Mutating a minibinder against a Lactococcus Abi family protein

The target, a Lactococcus Abi family protein or possibly one domain of it: MAKVYKKFKSLDEQLDYLHEEKNIYFQKREDAKRMLLDHNYYNIISCGKIKFAEDIVNNHHQYQKSLLEEWYEYFLKDCQVSEYLMSNLIEFERIINSRTSYYVGKLIQGTFSSNLLNSNEKNELYMLIRSADISNLPSYSGKETWKYITKMSFGQMRQVLFWLLNNKPEIFELIFFDYSFITEKNDQQIKRLDNIILLRNFLFHFTPLSIYLGFSKRRDGTYRNKYRKEAVKFIFELKKDDSIHSDLKIIIKNANKFNKLKNKNKKNSQGLSQD

The starting binder, 65 residues long: GISDEELDRLFRELEEVFDLALQKKSKKTVMKFMERILRRFVDRGVISEEEMEELMRRFREYLKR

In silico complex, binder last:
């Protein structure tokens, strides 16, 4: 069945839709239009849905009467917490990038006290770094390895880190030596890292933290945010700020409530097919 | 097994991380981390069990200073 694409709506049409379909009012139309123009209708509404949805009937969220100003204030709270987490994520990425550059350089140069890389492993790692095709550098030739690693995106670096986890797990653990969250469970290391990278990708594309926590759907169709919540808590704990902590708790609480709402609706739908 | 020179070099390479870890973590936590790292080197056949025990002894002596 072909996907039905949503029609573009003017700011006035967006406000009319919010009133008619989501029971959302506003005090002054021009102020409301400015909120939607400056902060993207989708981001405000998707974020607020996590807090303000009361029920789900026939796959549609139900809302009590509310003011757009209330949705906007919640969105601004999410933005503040998200920006704080982004600061911690930048520092984390910089640290891991620097350490990966250092230790992969040591592996390639053969300066570790034993020949840790066999010829096949050397070729695999060489091809992996070369395939990143770093802008403003010539094709990787096996020289100045640290220079190529330092220019990788987090996603490119993740591929190197995954290779290390599979082939040189001792080096992976050296890179994360003071991040026990990453290293303490051998069967969870890449999953935990991937949830941090996903968090980074959400926030740097200006997707609200509430969405990251509230729309974590598993393969079995249930909504669970345990691993995403762990990633958020880990990043927050890297450099705590008590002034943000209470707002973070509220965002987590609302995301948990929303997950329960989504899961309750899923069970009811499955129950209707019992004959 | 590795030579005495290689064992000494491995100790010096790991000492760097050991010192940095001690800035943020307890002595007990860092020793547990070092044990886990050295176990991986043993499991991969890079060092023997005896060489691992010697490196652990050196790290314990390092903590006394």

The site on the target combines hydrophobic residues (F112, L116, L174, F177) with polar and charged ones, including Y102, K106, E170 and E173. The binder meets it mainly with its first two helices. All structures and binding outcomes here come from computation, not experiment. Each variant is built on and compared with the reference, the best design so far. Mutations always name binder residues.

1. Applied to the starting design, V17G is predicted to disfavor binding. V17, on helix 1, rests against target L174 and F177, and without it the binder cannot be placed reliably. Glycine removes the hydrophobic side chain and also tends to destabilize helices, so either effect could be responsible. V17 stays.

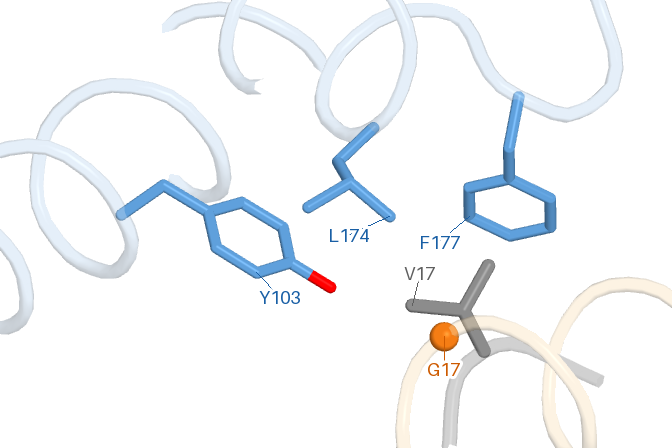
V17G beside target Y103, L174 and F177, with the old side chain gray, the new one orange and target residues blue. Here and below, any dashes link polar atoms that lie close in one sampled model; the description keeps to bonds found in a majority of the models.

2. In this model, E13S/R44Q appears to leave the binder better at binding the target. On helix 1, S13 keeps the contact E13 made with target F112 and adds hydrogen bonds to target K106 and T111. On helix 2, Q44 gives up the arginine's salt bridge with target E170 but keeps a hydrogen bond to the backbone of target N167, touches L116 and hydrogen bonds to K168. Replacing a positive charge near that lysine with a neutral amide plausibly relieves repulsion, although either mutation could account for the gain. This variant becomes the reference.

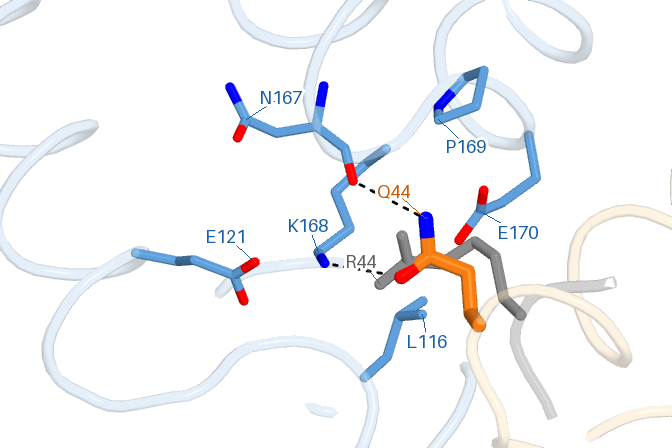
R44Q among target L116, E121, N167, K168, P169 and E170.

3. The L14I/E16L variant's predicted engagement with the target fades sharply. In the reference, L14 lies against target F112 and L174, while E16 hydrogen bonds to target Y102 and pairs with K106. The variant has no dependable bound structure. Leucine cannot make those polar bonds, and isoleucine's branch near the backbone may fit poorly at 14, but the two effects cannot be separated. Neither mutation is kept.

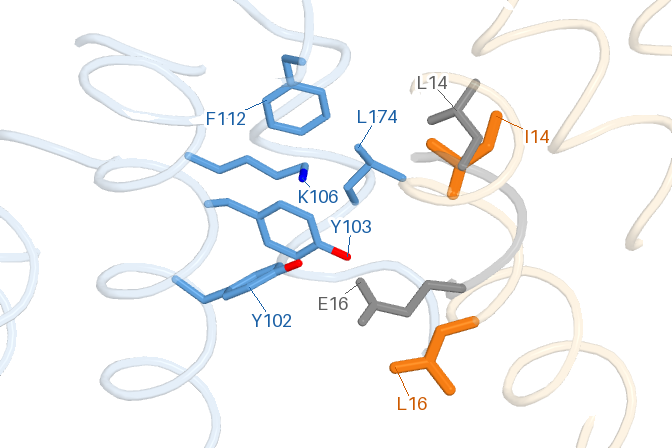
L14I and E16L with target Y102, Y103, K106, F112 and L174.

4. Computationally, the binder carrying R40L binds favorably compared with the reference. R40, on helix 2, forms a salt bridge with target E173 and a hydrogen bond to N186. Leucine loses both but still covers target P169 and E170. A compact nonpolar side chain may suit that surface better, especially as binder R36 is already placed to pair with E173. A salt bridge, then, is not always worth keeping. R40L joins the reference.

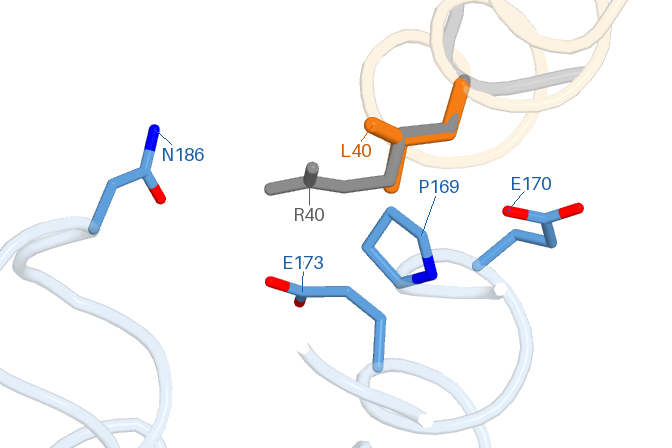
R40L near target P169, E170, E173 and N186.

5. E16Q/V46Y: a worse binder, by prediction. Q16 only grazes target Y102, losing the glutamate's hydrogen bond to it and the salt bridge with target K106. Y46, in the loop after helix 2, adds target N115 to the valine's contact with L116. Meanwhile, binder Q44 loses its hydrogen bonds and F41 leaves target F112. Either the missing charge or the bulkier loop residue could be at fault, and both mutations are dropped.

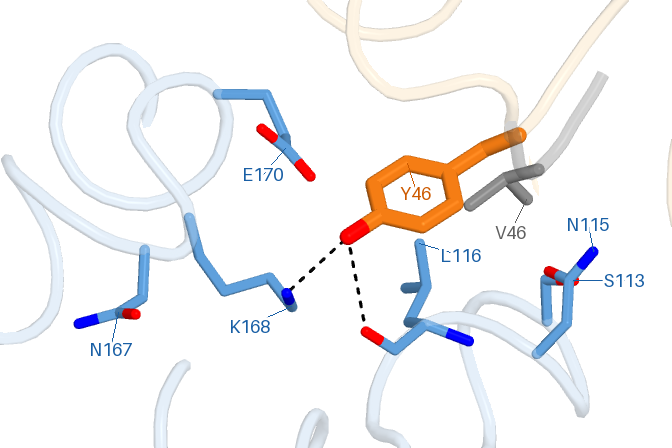
V46Y with target S113, N115, L116, N167, K168 and E170.

6. Given L40F, the variant is expected to fall far short of the reference in binding the target. Leucine sits against target P169 and E170, whereas phenylalanine leaves the binder's position unresolved. Hydrophobicity alone is evidently not enough here. A rigid ring may be too wide for a space that accepts leucine or flexible arginine. L40 stays.

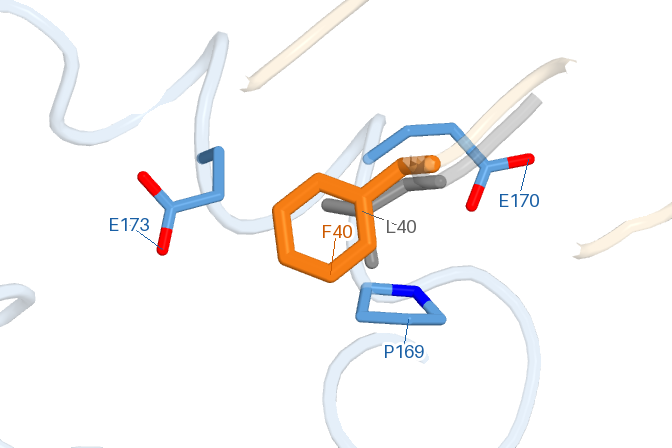
L40F beside target P169, E170 and E173.

7. Applied to the reference, A21V/F41S strongly disfavors binding in the model. A21 touches target F177, and F41 spans target F112, L116 and E170. No trustworthy complex emerges for the variant. Replacing a large ring with serine probably strips away useful hydrophobic surface, though valine, a poorer helix former than alanine, may contribute. Neither mutation is carried forward.

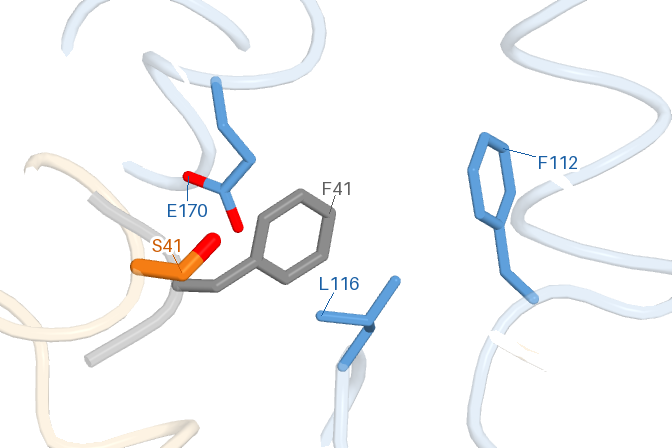
F41S with target F112, L116 and E170.

8. In this model, A21M/Y62A appears to improve binding. M21 meets target F177 as alanine did, and its long, flexible side chain may cover more of the ring. Position 62, on helix 3, makes no lasting contact with the target before or after, though an indirect effect is possible. Elsewhere, binder R36 gains a hydrogen bond to the backbone of target T183, and S13 loses its bond to target T111. The credit belongs to the pair, which enters the reference.

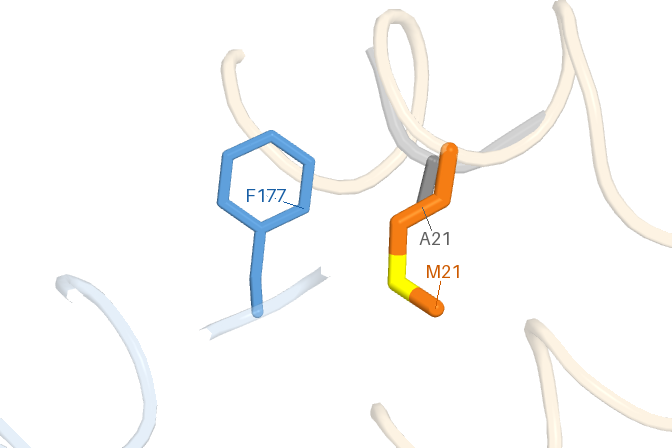
A21M next to target F177.

9. The R36E variant's engagement with the target is predicted to weaken. R36, on helix 2, pairs with target E173 and hydrogen bonds to T183 and N186, while E36 makes no consistent contact. The reversal puts a negative charge where the target already offers one, so repulsion probably adds to the cost of the lost bonds. R36 is retained.

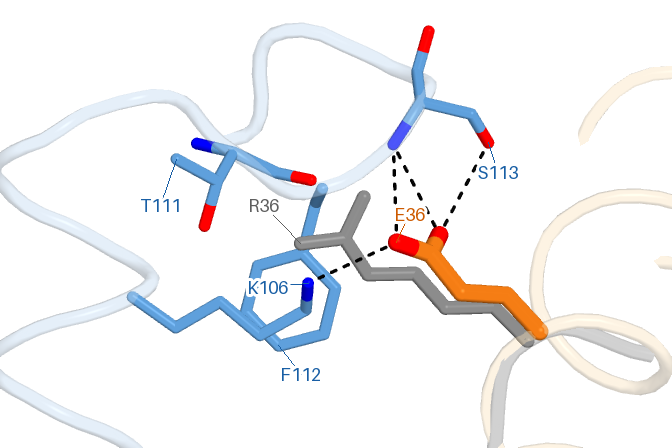
R36E, with the old binder laid onto the new pose and target K106, T111, F112 and S113 drawn.

10. Computationally, the binder carrying L10T/L20W binds less well than the reference. On helix 1, T10 trades leucine's hydrophobic contact with target F112 for a hydrogen bond to that residue's backbone, and W20 meets target F177 as L20 did. Binder E6 and S13 gain hydrogen bonds, while R36 loses its bond to target T183 and Q44 its contact with E170. The new bonds may not repay the lost packing, or tryptophan may be too bulky. Both leucines stay.

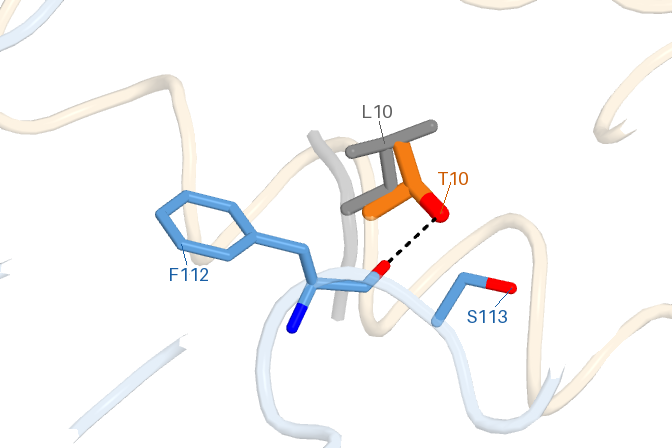
L10T beside target F112 and S113.

11. L14P: a far worse binder, as modelled. L14 contacts target L174 from the middle of helix 1, and the proline variant finds no convincing place on the target. Proline lacks the backbone NH that a helix needs for hydrogen bonding, so it probably distorts the helix as well as removing the leucine. L14 is kept.

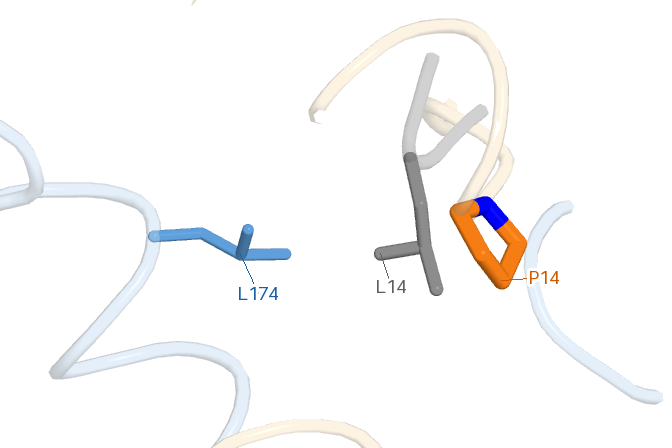
L14P, with the variant laid onto the earlier design's pose beside target L174.

12. Given I37M, the variant is expected to bind the target less well than the reference. On helix 2, methionine keeps isoleucine's contacts with target E173 and L174 and also reaches E170. Since it touches more of the target, the contacts alone do not explain the decline, though a longer side chain might crowd this spot. The mutation is discarded.

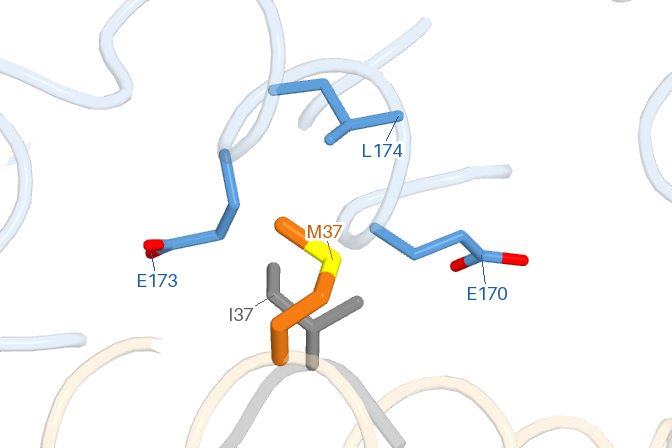
I37M with target E170, E173 and L174.

13. Applied to the reference, L10I/L40F is predicted to disfavor binding heavily. L10 lies against target F112, and L40 against target P169, E170 and E173. The variant's bound arrangement is too uncertain to read. L40F alone caused a large predicted loss in variant 6, so it may suffice here, and little can be concluded about I10. The reference is unchanged.

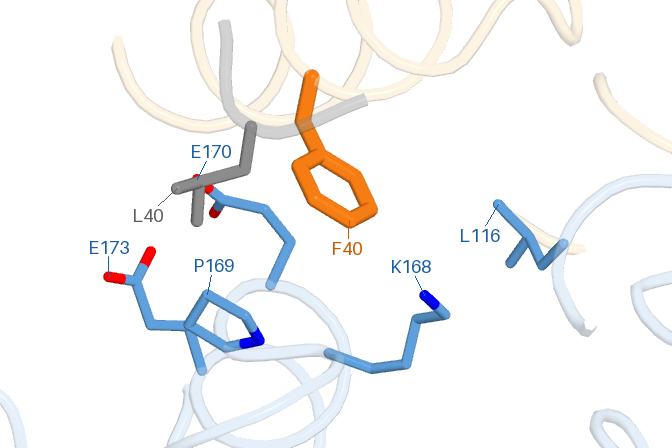
L40F among target L116, K168, P169, E170 and E173.

14. In this model, R36K/I37V appears to make the binder better at binding the target. K36 preserves the arginine's salt bridge with target E173 and its hydrogen bonds to T183 and N186. V37 stays against target L174 but withdraws from E173. Slimmer side chains may fit more easily here, consistent with the result for methionine at 37, but neither mutation is tested alone. This variant becomes the reference.

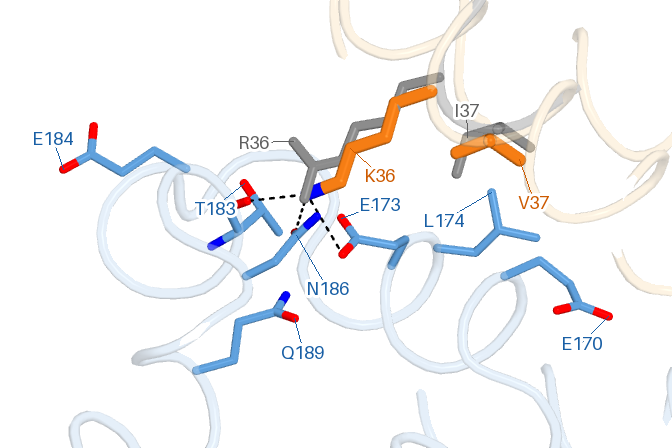
R36K and I37V with target E170, E173, L174, T183, E184, N186 and Q189.

15. The E16V/K36N variant's modelled engagement with the target falls steeply. V16 loses the glutamate's hold on target Y102 and K106, and the short, neutral N36 loses the lysine's links to target E173, T183 and N186. Binder E6 and S13 gain hydrogen bonds, but R9, F41 and Q44 each lose a contact. Removing a salt bridge from both helices at once probably explains the size of the loss. Neither mutation is kept.

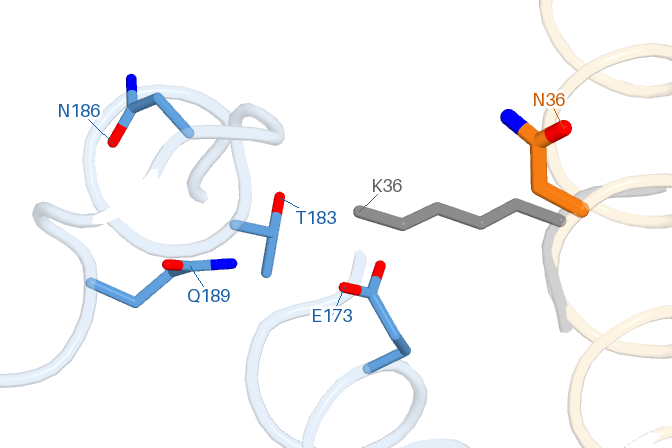
K36N near target E173, T183, N186 and Q189.

The best design overall is variant 14, which carries E13S/A21M/R36K/I37V/R40L/R44Q/Y62A. It is predicted to bind far better than the start, with a confidently modelled interface.

Its sequence: GISDEELDRLFRSLEEVFDLMLQKKSKKTVMKFMEKVLRLFVDQGVISEEEMEELMRRFREALKR

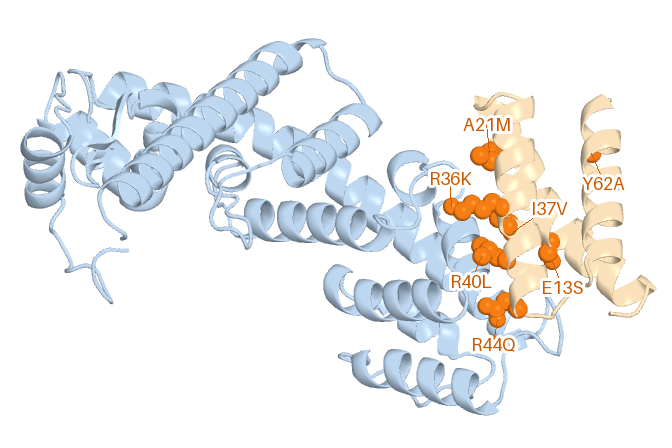
The final complex, with the target pale blue, the binder pale orange and side chains that differ from the start shown as orange spheres.

Against this target, the predictions favor a hydrophobic face bordered by well-placed charges. Binder L10 and F41 cover target F112, while L14, V17, L20, M21, F33 and V37 cover target L174 and F177. Binder position 40 suits leucine against target P169 and E170. A positive side chain at binder position 36 meets target E173, and glutamate at 16 meets target Y102 and K106, although every replacement of E16 came with a second mutation. Small, polar S13 and neutral Q44, the latter beside target K168, are favored as a pair. The predictions argue against glycine at 17, proline at 14, methionine at 37, phenylalanine at 40 and a negative charge at 36.